Side-chain swaps in a minibinder against a Dyadobacter DUF4251 protein

The target was a DUF4251 domain-containing protein from Dyadobacter, or possibly one domain of it: MKKLFLIALLCTSCARLVPLKNQYDEQSRIAVISRPLQDVLDDFALLAVENSYPVESSDARSGLITVGPTKFPRHGGFESKSGRVPNPDAFIVAERYSDQYPDRTDKFTFTASWNLLIVPVDSRTTRIRIKLYDTKAFTSDYTLKGKSTGRFENWLIEQLSKK

The starting design was a minibinder of 68 residues: SKEREELAKNPKGFWKFVGEFMPKERINKYEQAALKNVDKAEKEGKLTKEEAKKLKEKLVKFVKAAMQ

Backbone model:
């Protein structure tokens, strides 16, 4: 009787980490762009300057560029109870505690690290692969696991493609 | 403060990428874009005049290293 009463009190008063309901495809995105390698690299370099992307390392032989934790202001999200994400522009959707409001993203910093593989297919065609990892939302107090929605990857592919 | 810390975050990796991947004659284009970002931050009040000057000096050093 005491055990059952104590368990019932804990269940009614506990904030719990709520698992994500939706399936998020976190596989890398691959695109073939009808542009020469140097044009794609030039546009990426300008984009990285404009957005202050924290490039950590690069390897010209493989074409791999590694980018450290990148902040996505206004592009963070949480799921509602139904699984809907109130922010339709979310790049990162994170888990939340059960007592958090799913539309209150402003106190969290949403980040991902990512890599970009840029390689020539031929003199007029470039293949890119983008992969996000270490996706998360955090405050000074705690960190929540996140998932990519694919929107950042698709946006980047679009920026690197011609009109 | 926070804006200054973000703007001062190490651009070293970017300029190493530029130096390794890009023809040297294109580096000036990226330098000019970065300098414009610093000027914009100063104009918007996110940087003081002195902070913008120091950041430009740091930027020029990274670009010079990328040219070598």
């Amino acid at each position: 009787m005491k055990k059952l009463f104590l368990i019932a009190l804990l269940c009614t008063s506990c904030a719990r980490l709520v698992p994500l309901k939706n399936q998020y495809d976190e596989q890398s995105r691959i695109a073939v762009i009808s542009r020469p390698l140097q044009d794609v690299l030039d546009d990426f370099a300008l984009l990285a300057v404009e957005n202050s992307y924290p490039v950590e390392s690069s390897d010209a032989r493989s074409g791999l560029i590694t980018v450290g934790p990148t902040k996505f202001p206004r592009h963070g999200g949480f799921e509602s109870k139904s699984g809907r994400v109130p922010n339709p522009d979310a790049f990162i959707v994170a888990e939340r505690y059960s007592d958090q409001y799913p539309d209150r993203t402003d106190k969290f910093t949403f980040t991902a690290s990512w890599n970009l593989l840029i390689v020539p297919v031929d003199s007029r065609t470039t293949r890119i692969r983008i992969k996000l990892y270490d996706t998360k939302a955090f405050t000074s107090d705690y960190t929540l696991k996140g998932k990519s929605t694919g929107r950042f990857e698709n946006w980047l592919i679009e920026q690197l493609s011609k009109k | 403060s926070k804006e200054r810390e973000e703007l001062a975050k190490n651009p070293k990796g970017f300029w190493k990428f530029v130096g390794e991947f890009m023809p040297k004659e294109r580096i000036n284009k990226y330098e000019q874009a970065a300098l414009k970002n610093v000027d914009k931050a100063e104009k918007e009040g996110k940087l003081t005049k002195e902070e913008a000057k120091k950041l430009k000096e740091k930027l020029v050093k990274f670009v010079k290293a990328a040219m070598q």

The site comprised a target helix bearing Gln38, Leu41, Asp42, Ala45, Leu46 and Val49, the loop that follows it from Ser52 to Val55, and an adjacent strand region including Ser58 and Ile65. The binder's first helix laid Phe14, Phe17 and Phe21 across this surface, while its second helix met target Asp42 through Lys29 and Tyr30. All structures and binding effects described here came from computation, and none from measurement.

The first step, N37V, gave a design that was expected to be a stronger binder. Asn37, on the binder's second helix, had formed a hydrogen bond to the backbone of target Val49, whereas valine rested against that residue. A small nonpolar group may have suited this hydrophobic neighbour better than an amide, which is costly to remove from water. The swap was carried forward.

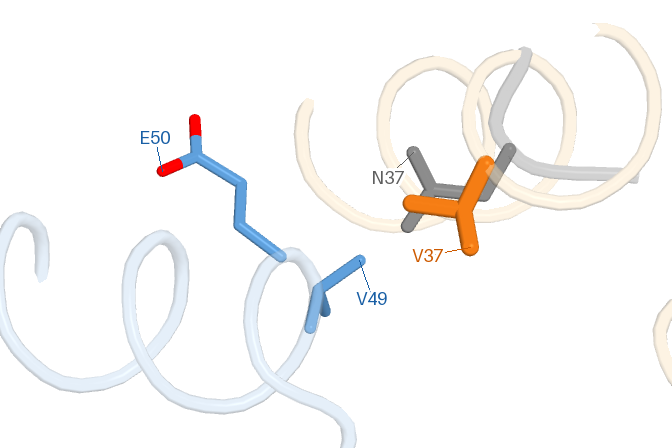
N37V beside target Val49 and Glu50, with the old side chain in gray, the new one in orange and target residues in blue. Dashes in these pictures mark polar contacts in a single prediction; the description keeps to bonds found in a majority of the models.

K29V left the modelled interface about as good as before. Lys29, also on the second helix, had formed a salt bridge with target Asp42 and leaned on Leu46, while valine only grazed Leu46. Binder Arg26 gave up its hydrogen bond to the backbone of target Gln38 and paired with Asp42 instead, which probably compensated for the missing charge. Lysine was retained.

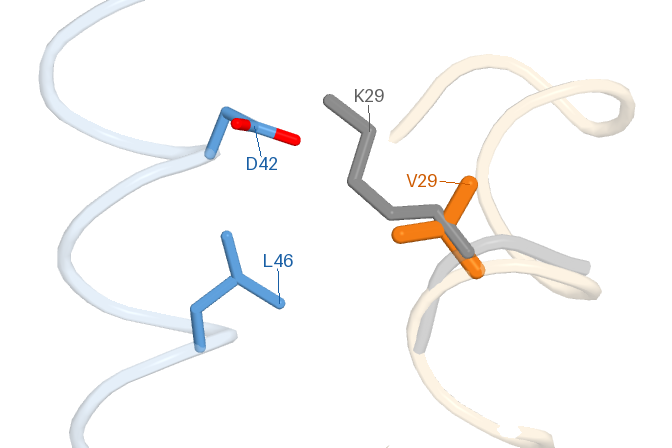
The K29V swap with target Asp42 and Leu46.

With A34L, the design underperformed by a wide margin in silico. Ala34 had made only glancing contact with target Val49 from the second helix, and the leucine variant could not be placed reliably on the target. There may have been no room for a larger side chain, although without a dependable structure this remained an inference. The swap was discarded.

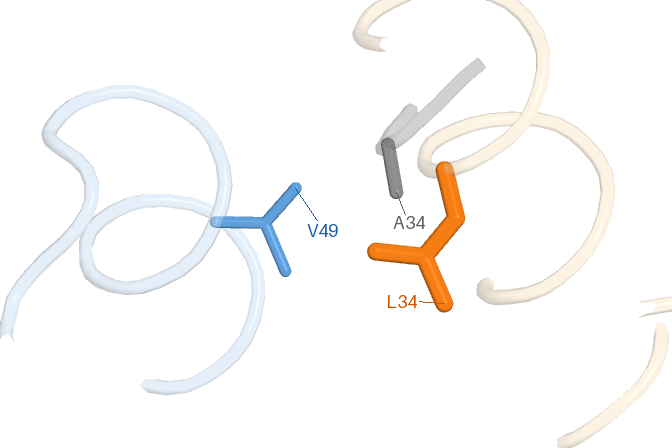
A34L shown next to target Val49.

F14E was predicted to be severely harmful and was rejected. From the first helix, Phe14 had covered target Ala45, Ala48, Val49 and Val55, and with glutamate no trustworthy binding arrangement emerged. This nonpolar patch offered nothing to offset the burial of a carboxylate, a likely reason for the loss.

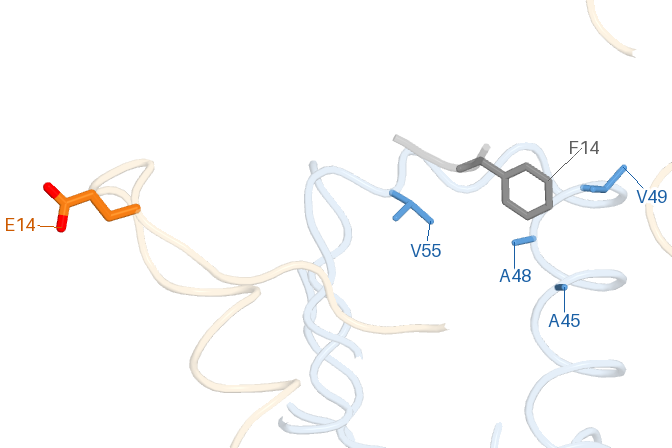
F14E, with the variant laid onto the earlier pose, among target Ala45, Ala48, Val49 and Val55.

The next swap, F21H, was predicted to be harmless, though it brought no gain and was not kept. At the end of the first helix, Phe21 had lain against target Leu41, Ser58, Asp59, Ala60, Gly63 and Ile65, with a backbone hydrogen bond to Gln38. Histidine retained only Ala60, and binder Glu20 also lost its hydrogen bond to target Ser58. The broad footprint of the phenyl ring evidently overstated its importance.

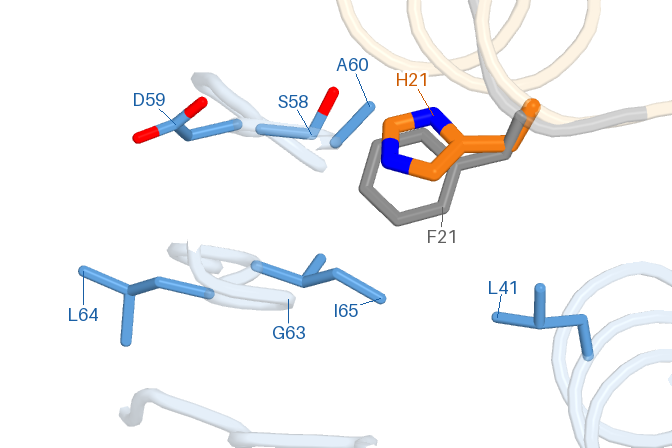
F21H and the surrounding target residues, including Leu41, Ser58, Ala60 and Ile65.

E20L made the design far less likely to bind, by the model, and was dropped. Glu20, on the first helix, had hydrogen-bonded to target Ser58, and the leucine variant found no convincing position on the target. Since that bond had disappeared without penalty in the previous step, its loss alone was a poor explanation. A hydrophobic side chain may simply have been ill suited to this polar spot.

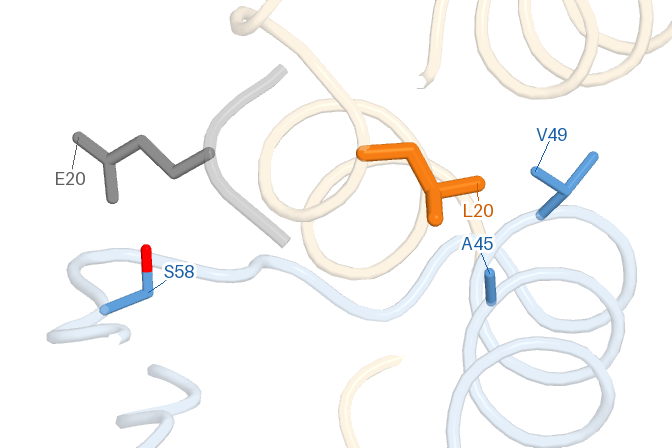
E20L, with the variant overlaid on the earlier pose, and target Ala45, Val49 and Ser58.

E6Q performed on a par with the best design so far in silico. Glu6, early in the first helix, had formed a salt bridge with target Lys71. Glutamine instead made hydrogen bonds to the backbone at Asn51 and Lys71 and touched Ser52. Binder Glu5 took over the salt bridge, and binder Lys2 reached target Phe108 and Thr109. These contacts seemed to replace the old ones without adding value, and Glu6 stayed.

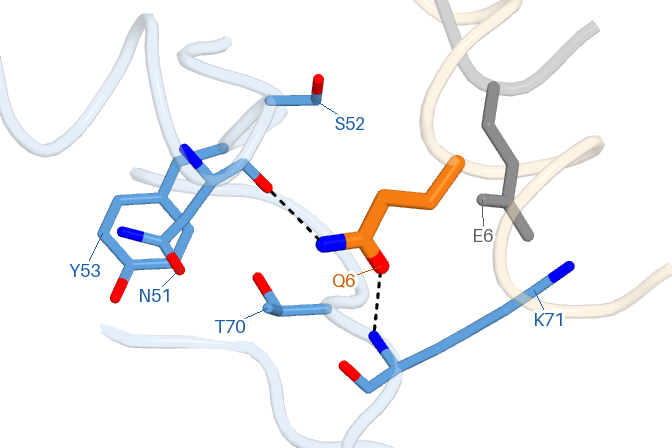
E6Q near target Asn51, Ser52 and Lys71.

The modelled interface deteriorated sharply with A33W. Ala33, on the second helix, had just brushed target Leu46 and Val49. Tryptophan lay against Ala45 and Val49, but the binder as a whole took up a different pose. The indole was probably too large for the original arrangement, and the swap was abandoned.

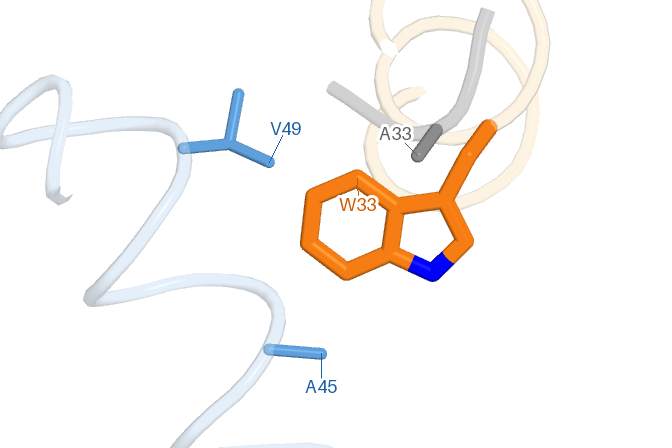
A33W with target Ala45 and Val49, the old binder laid onto the new pose.

F14L yielded what was expected to be a much weaker binder and was not adopted. Leucine kept the contacts of Phe14 with target Ala48 and Val49 but lost Ala45 and Val55. Elsewhere in the binder, Trp15 now met target Val49 while Val37 left it, Met22 reached Ala45, and Arg26 switched from Gln38 to Asp42. In this sequence background, the smaller side chain apparently could not hold the surrounding packing in place.

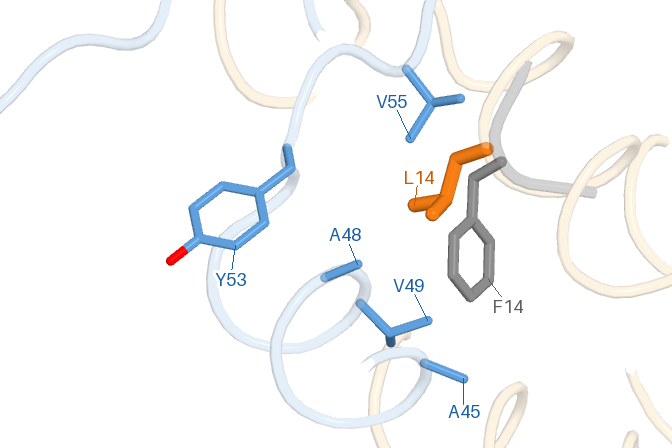
F14L against target Ala45, Ala48, Val49 and Val55.

P11F outperformed the best design so far by a large margin in silico. Pro11, in the first helix, had no lasting contact with the target, and phenylalanine only skimmed Val49. Binder Val37 shifted from target Val49 to Glu50, and Arg26 lost its bond to the Gln38 backbone. These modest changes did not explain so large a gain, though the ring may have improved the binder's own packing beside the hydrophobic patch. The swap was kept, giving N37V+P11F.

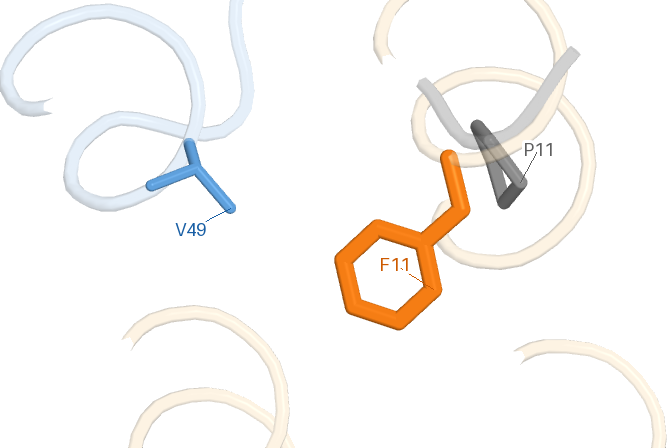
The P11F swap beside target Val49.

R4K was predicted to be neutral. Neither arginine nor lysine made a persistent target contact from this position near the start of the first helix, and the swap conserved the positive charge. Arg4 remained.

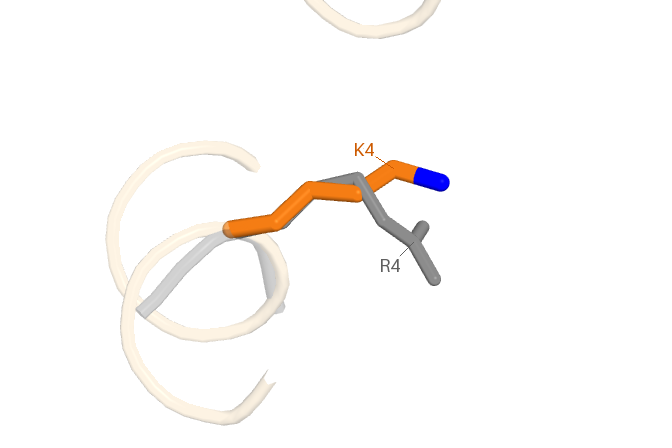
R4K, with no target residue close enough to be drawn.

The modelled interface improved with W15F, although neither side chain at this first-helix position made sustained contact with the target. Binder Phe11 now settled against target Val49, and Arg26 hydrogen-bonded to both the backbone and the side chain of Gln38. Meanwhile, binder Pro23 and Lys29 lost their packing against target Gln38 and Leu46, respectively. The benefit was presumably indirect, with the smaller ring letting nearby side chains seat better. The best design so far became N37V+P11F+W15F.

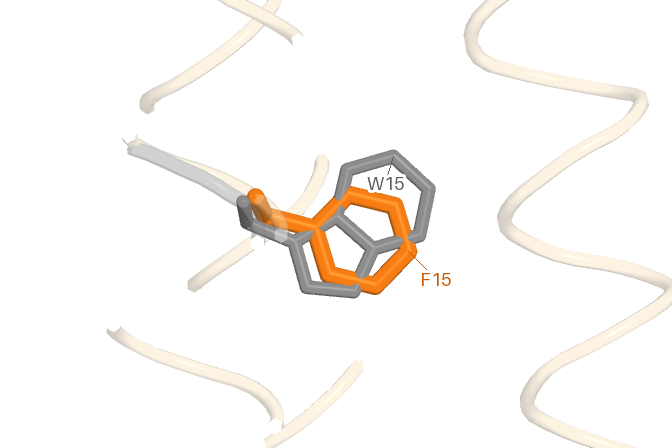
W15F, with no target residue near enough to appear.

F14L was then tried in this new background, where it was predicted to be harmless. Phe14 had been covering target Ala45, Ala48 and Val49, and leucine gave up Ala45 but added Ser52 and Val55. Binder Asn10 and Phe11 lost their packing against target Ser52 and Val49, respectively, and Arg26 lost its bond to the Gln38 side chain. The contrast with the earlier F14L step suggested that P11F+W15F had made this position more forgiving, though the roles of the two swaps could not be separated. With no gain, Phe14 was retained.

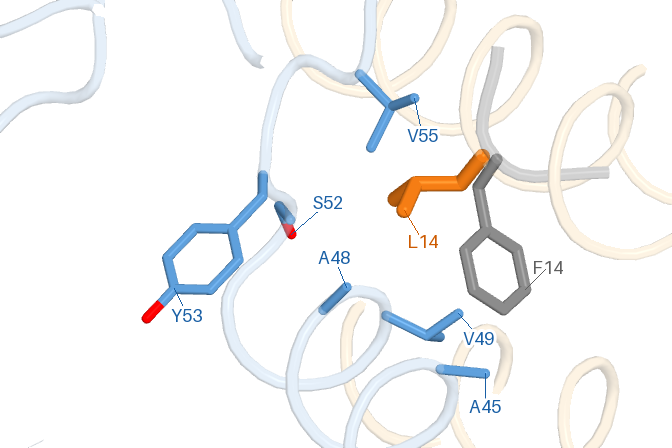
F14L among target Ala45, Ala48, Val49, Ser52 and Val55.

With F21M, the design was about as likely to bind as before, by the model. Methionine preserved the contacts of Phe21 with target Leu41, Ser58, Ala60 and Ile65, but not those with Asp59 and Gly63. Binder Phe17 lost touch with target Ser58, while Arg26 came to rest against Asp42. A flexible nonpolar chain seemed an adequate substitute for the ring, but it was not taken forward.

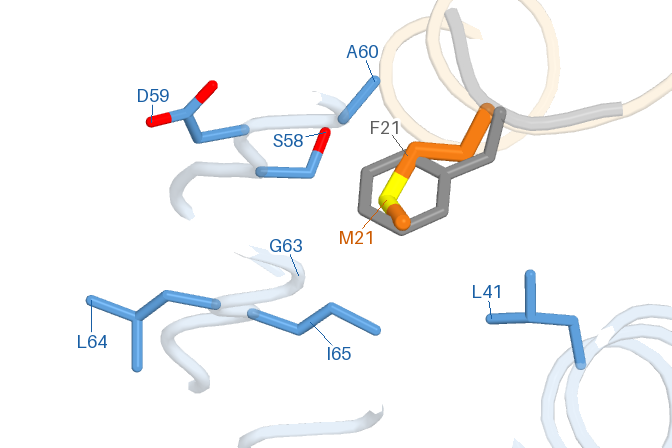
F21M with target Leu41, Ser58, Asp59, Ala60, Gly63 and Ile65.

F21N likewise produced a design expected to be neither a stronger nor a weaker binder. Asparagine exchanged all the packing of Phe21 for a hydrogen bond to target Ser58, and binder Arg26 again leaned on Asp42. Together with histidine and methionine, this implied that position 21 needed neither aromaticity nor hydrophobic bulk. Phenylalanine stayed in place.

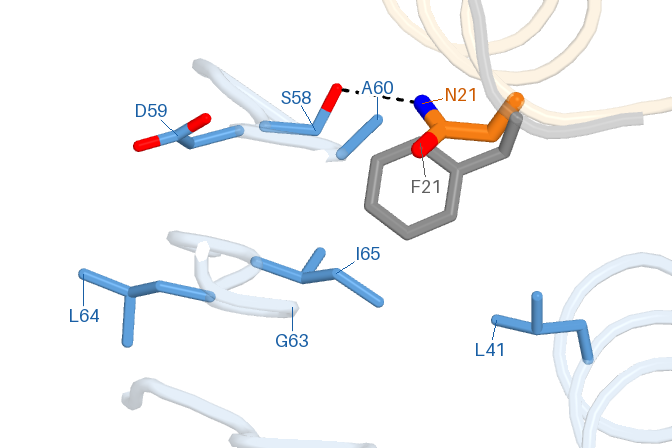
F21N and nearby target residues, including Ser58, Ala60 and Ile65.

The modelled interface held steady with E20K, despite the reversal of charge. Where Glu20 had hydrogen-bonded to target Ser58, lysine bonded to the backbone of the same residue. Binder Lys29 regained target Leu46, and Arg26 lost its bonds to Gln38. Set against the leucine result, this suggested that polarity mattered more at position 20 than the sign of the charge. The swap was not retained.

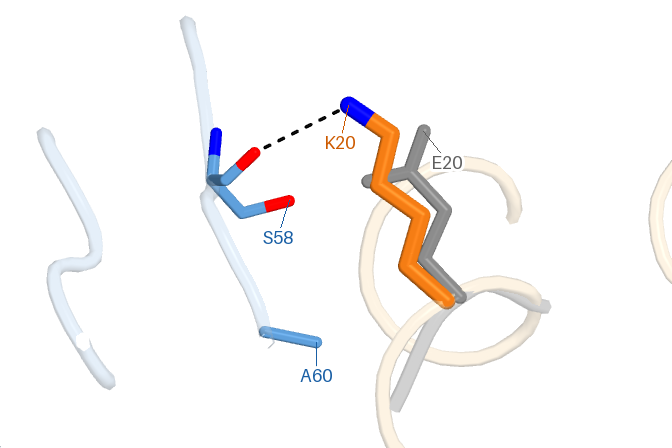
E20K beside target Ser58 and Ala60.

N10M made no clear difference in silico and was also set aside. From the first helix, Asn10 had hydrogen-bonded to the backbone of target Ser52 and lain against Ser52 and Pro54. Methionine kept only the packing against Ser52, so the hydrogen bond to this loop appeared dispensable.

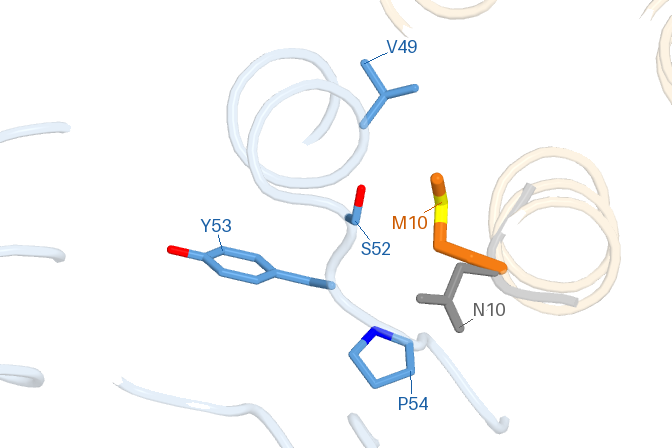
N10M near target Ser52, Tyr53 and Pro54.

The best design overall was N37V+P11F+W15F, which had a confidently modelled interface and was expected to be a much stronger binder than the starting design: SKEREELAKNFKGFFKFVGEFMPKERINKYEQAALKVVDKAEKEGKLTKEEAKKLKEKLVKFVKAAMQ

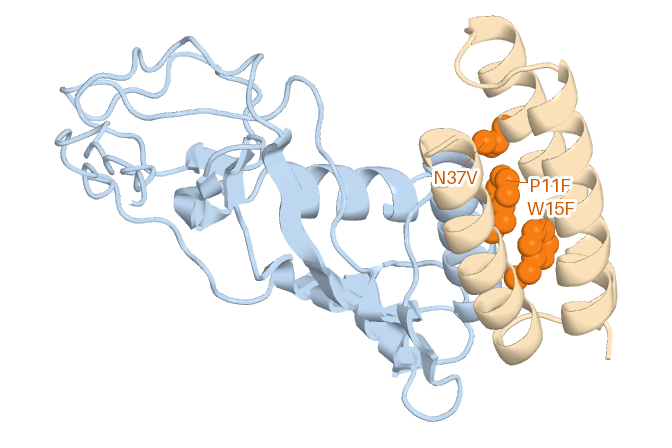
The final complex, with the target in pale blue, the binder in pale orange and the side chains that differ from the start as orange spheres.

Taken together, the predictions favored a binder that covered the target's nonpolar patch at Ala45, Ala48 and Val49 with well-fitted hydrophobic side chains. Phenylalanine was the dependable choice at binder position 14, where leucine was tolerated only in the later background. Phenylalanine was also preferred to proline at 11 and to tryptophan at 15, and valine to asparagine at 37, although these gains may have been partly indirect. Binder Phe17 lay on target Phe44, Ala45 and Ile65, Met22 on Leu41 and Asp42, and Tyr30 hydrogen-bonded to Asp42, but none of these binder residues was varied.

Around that patch, the predictions favored a polar side chain at binder position 20, facing target Ser58, and were compatible with either Lys29 or Arg26 supplying a positive partner for target Asp42. Binder positions 4, 6, 10 and 21 accepted every swap tried. The changes to avoid, by the model, were a negative charge at 14, a hydrophobic residue such as leucine at 20, and bulky replacements for the alanines at 33 and 34, close to target Val49.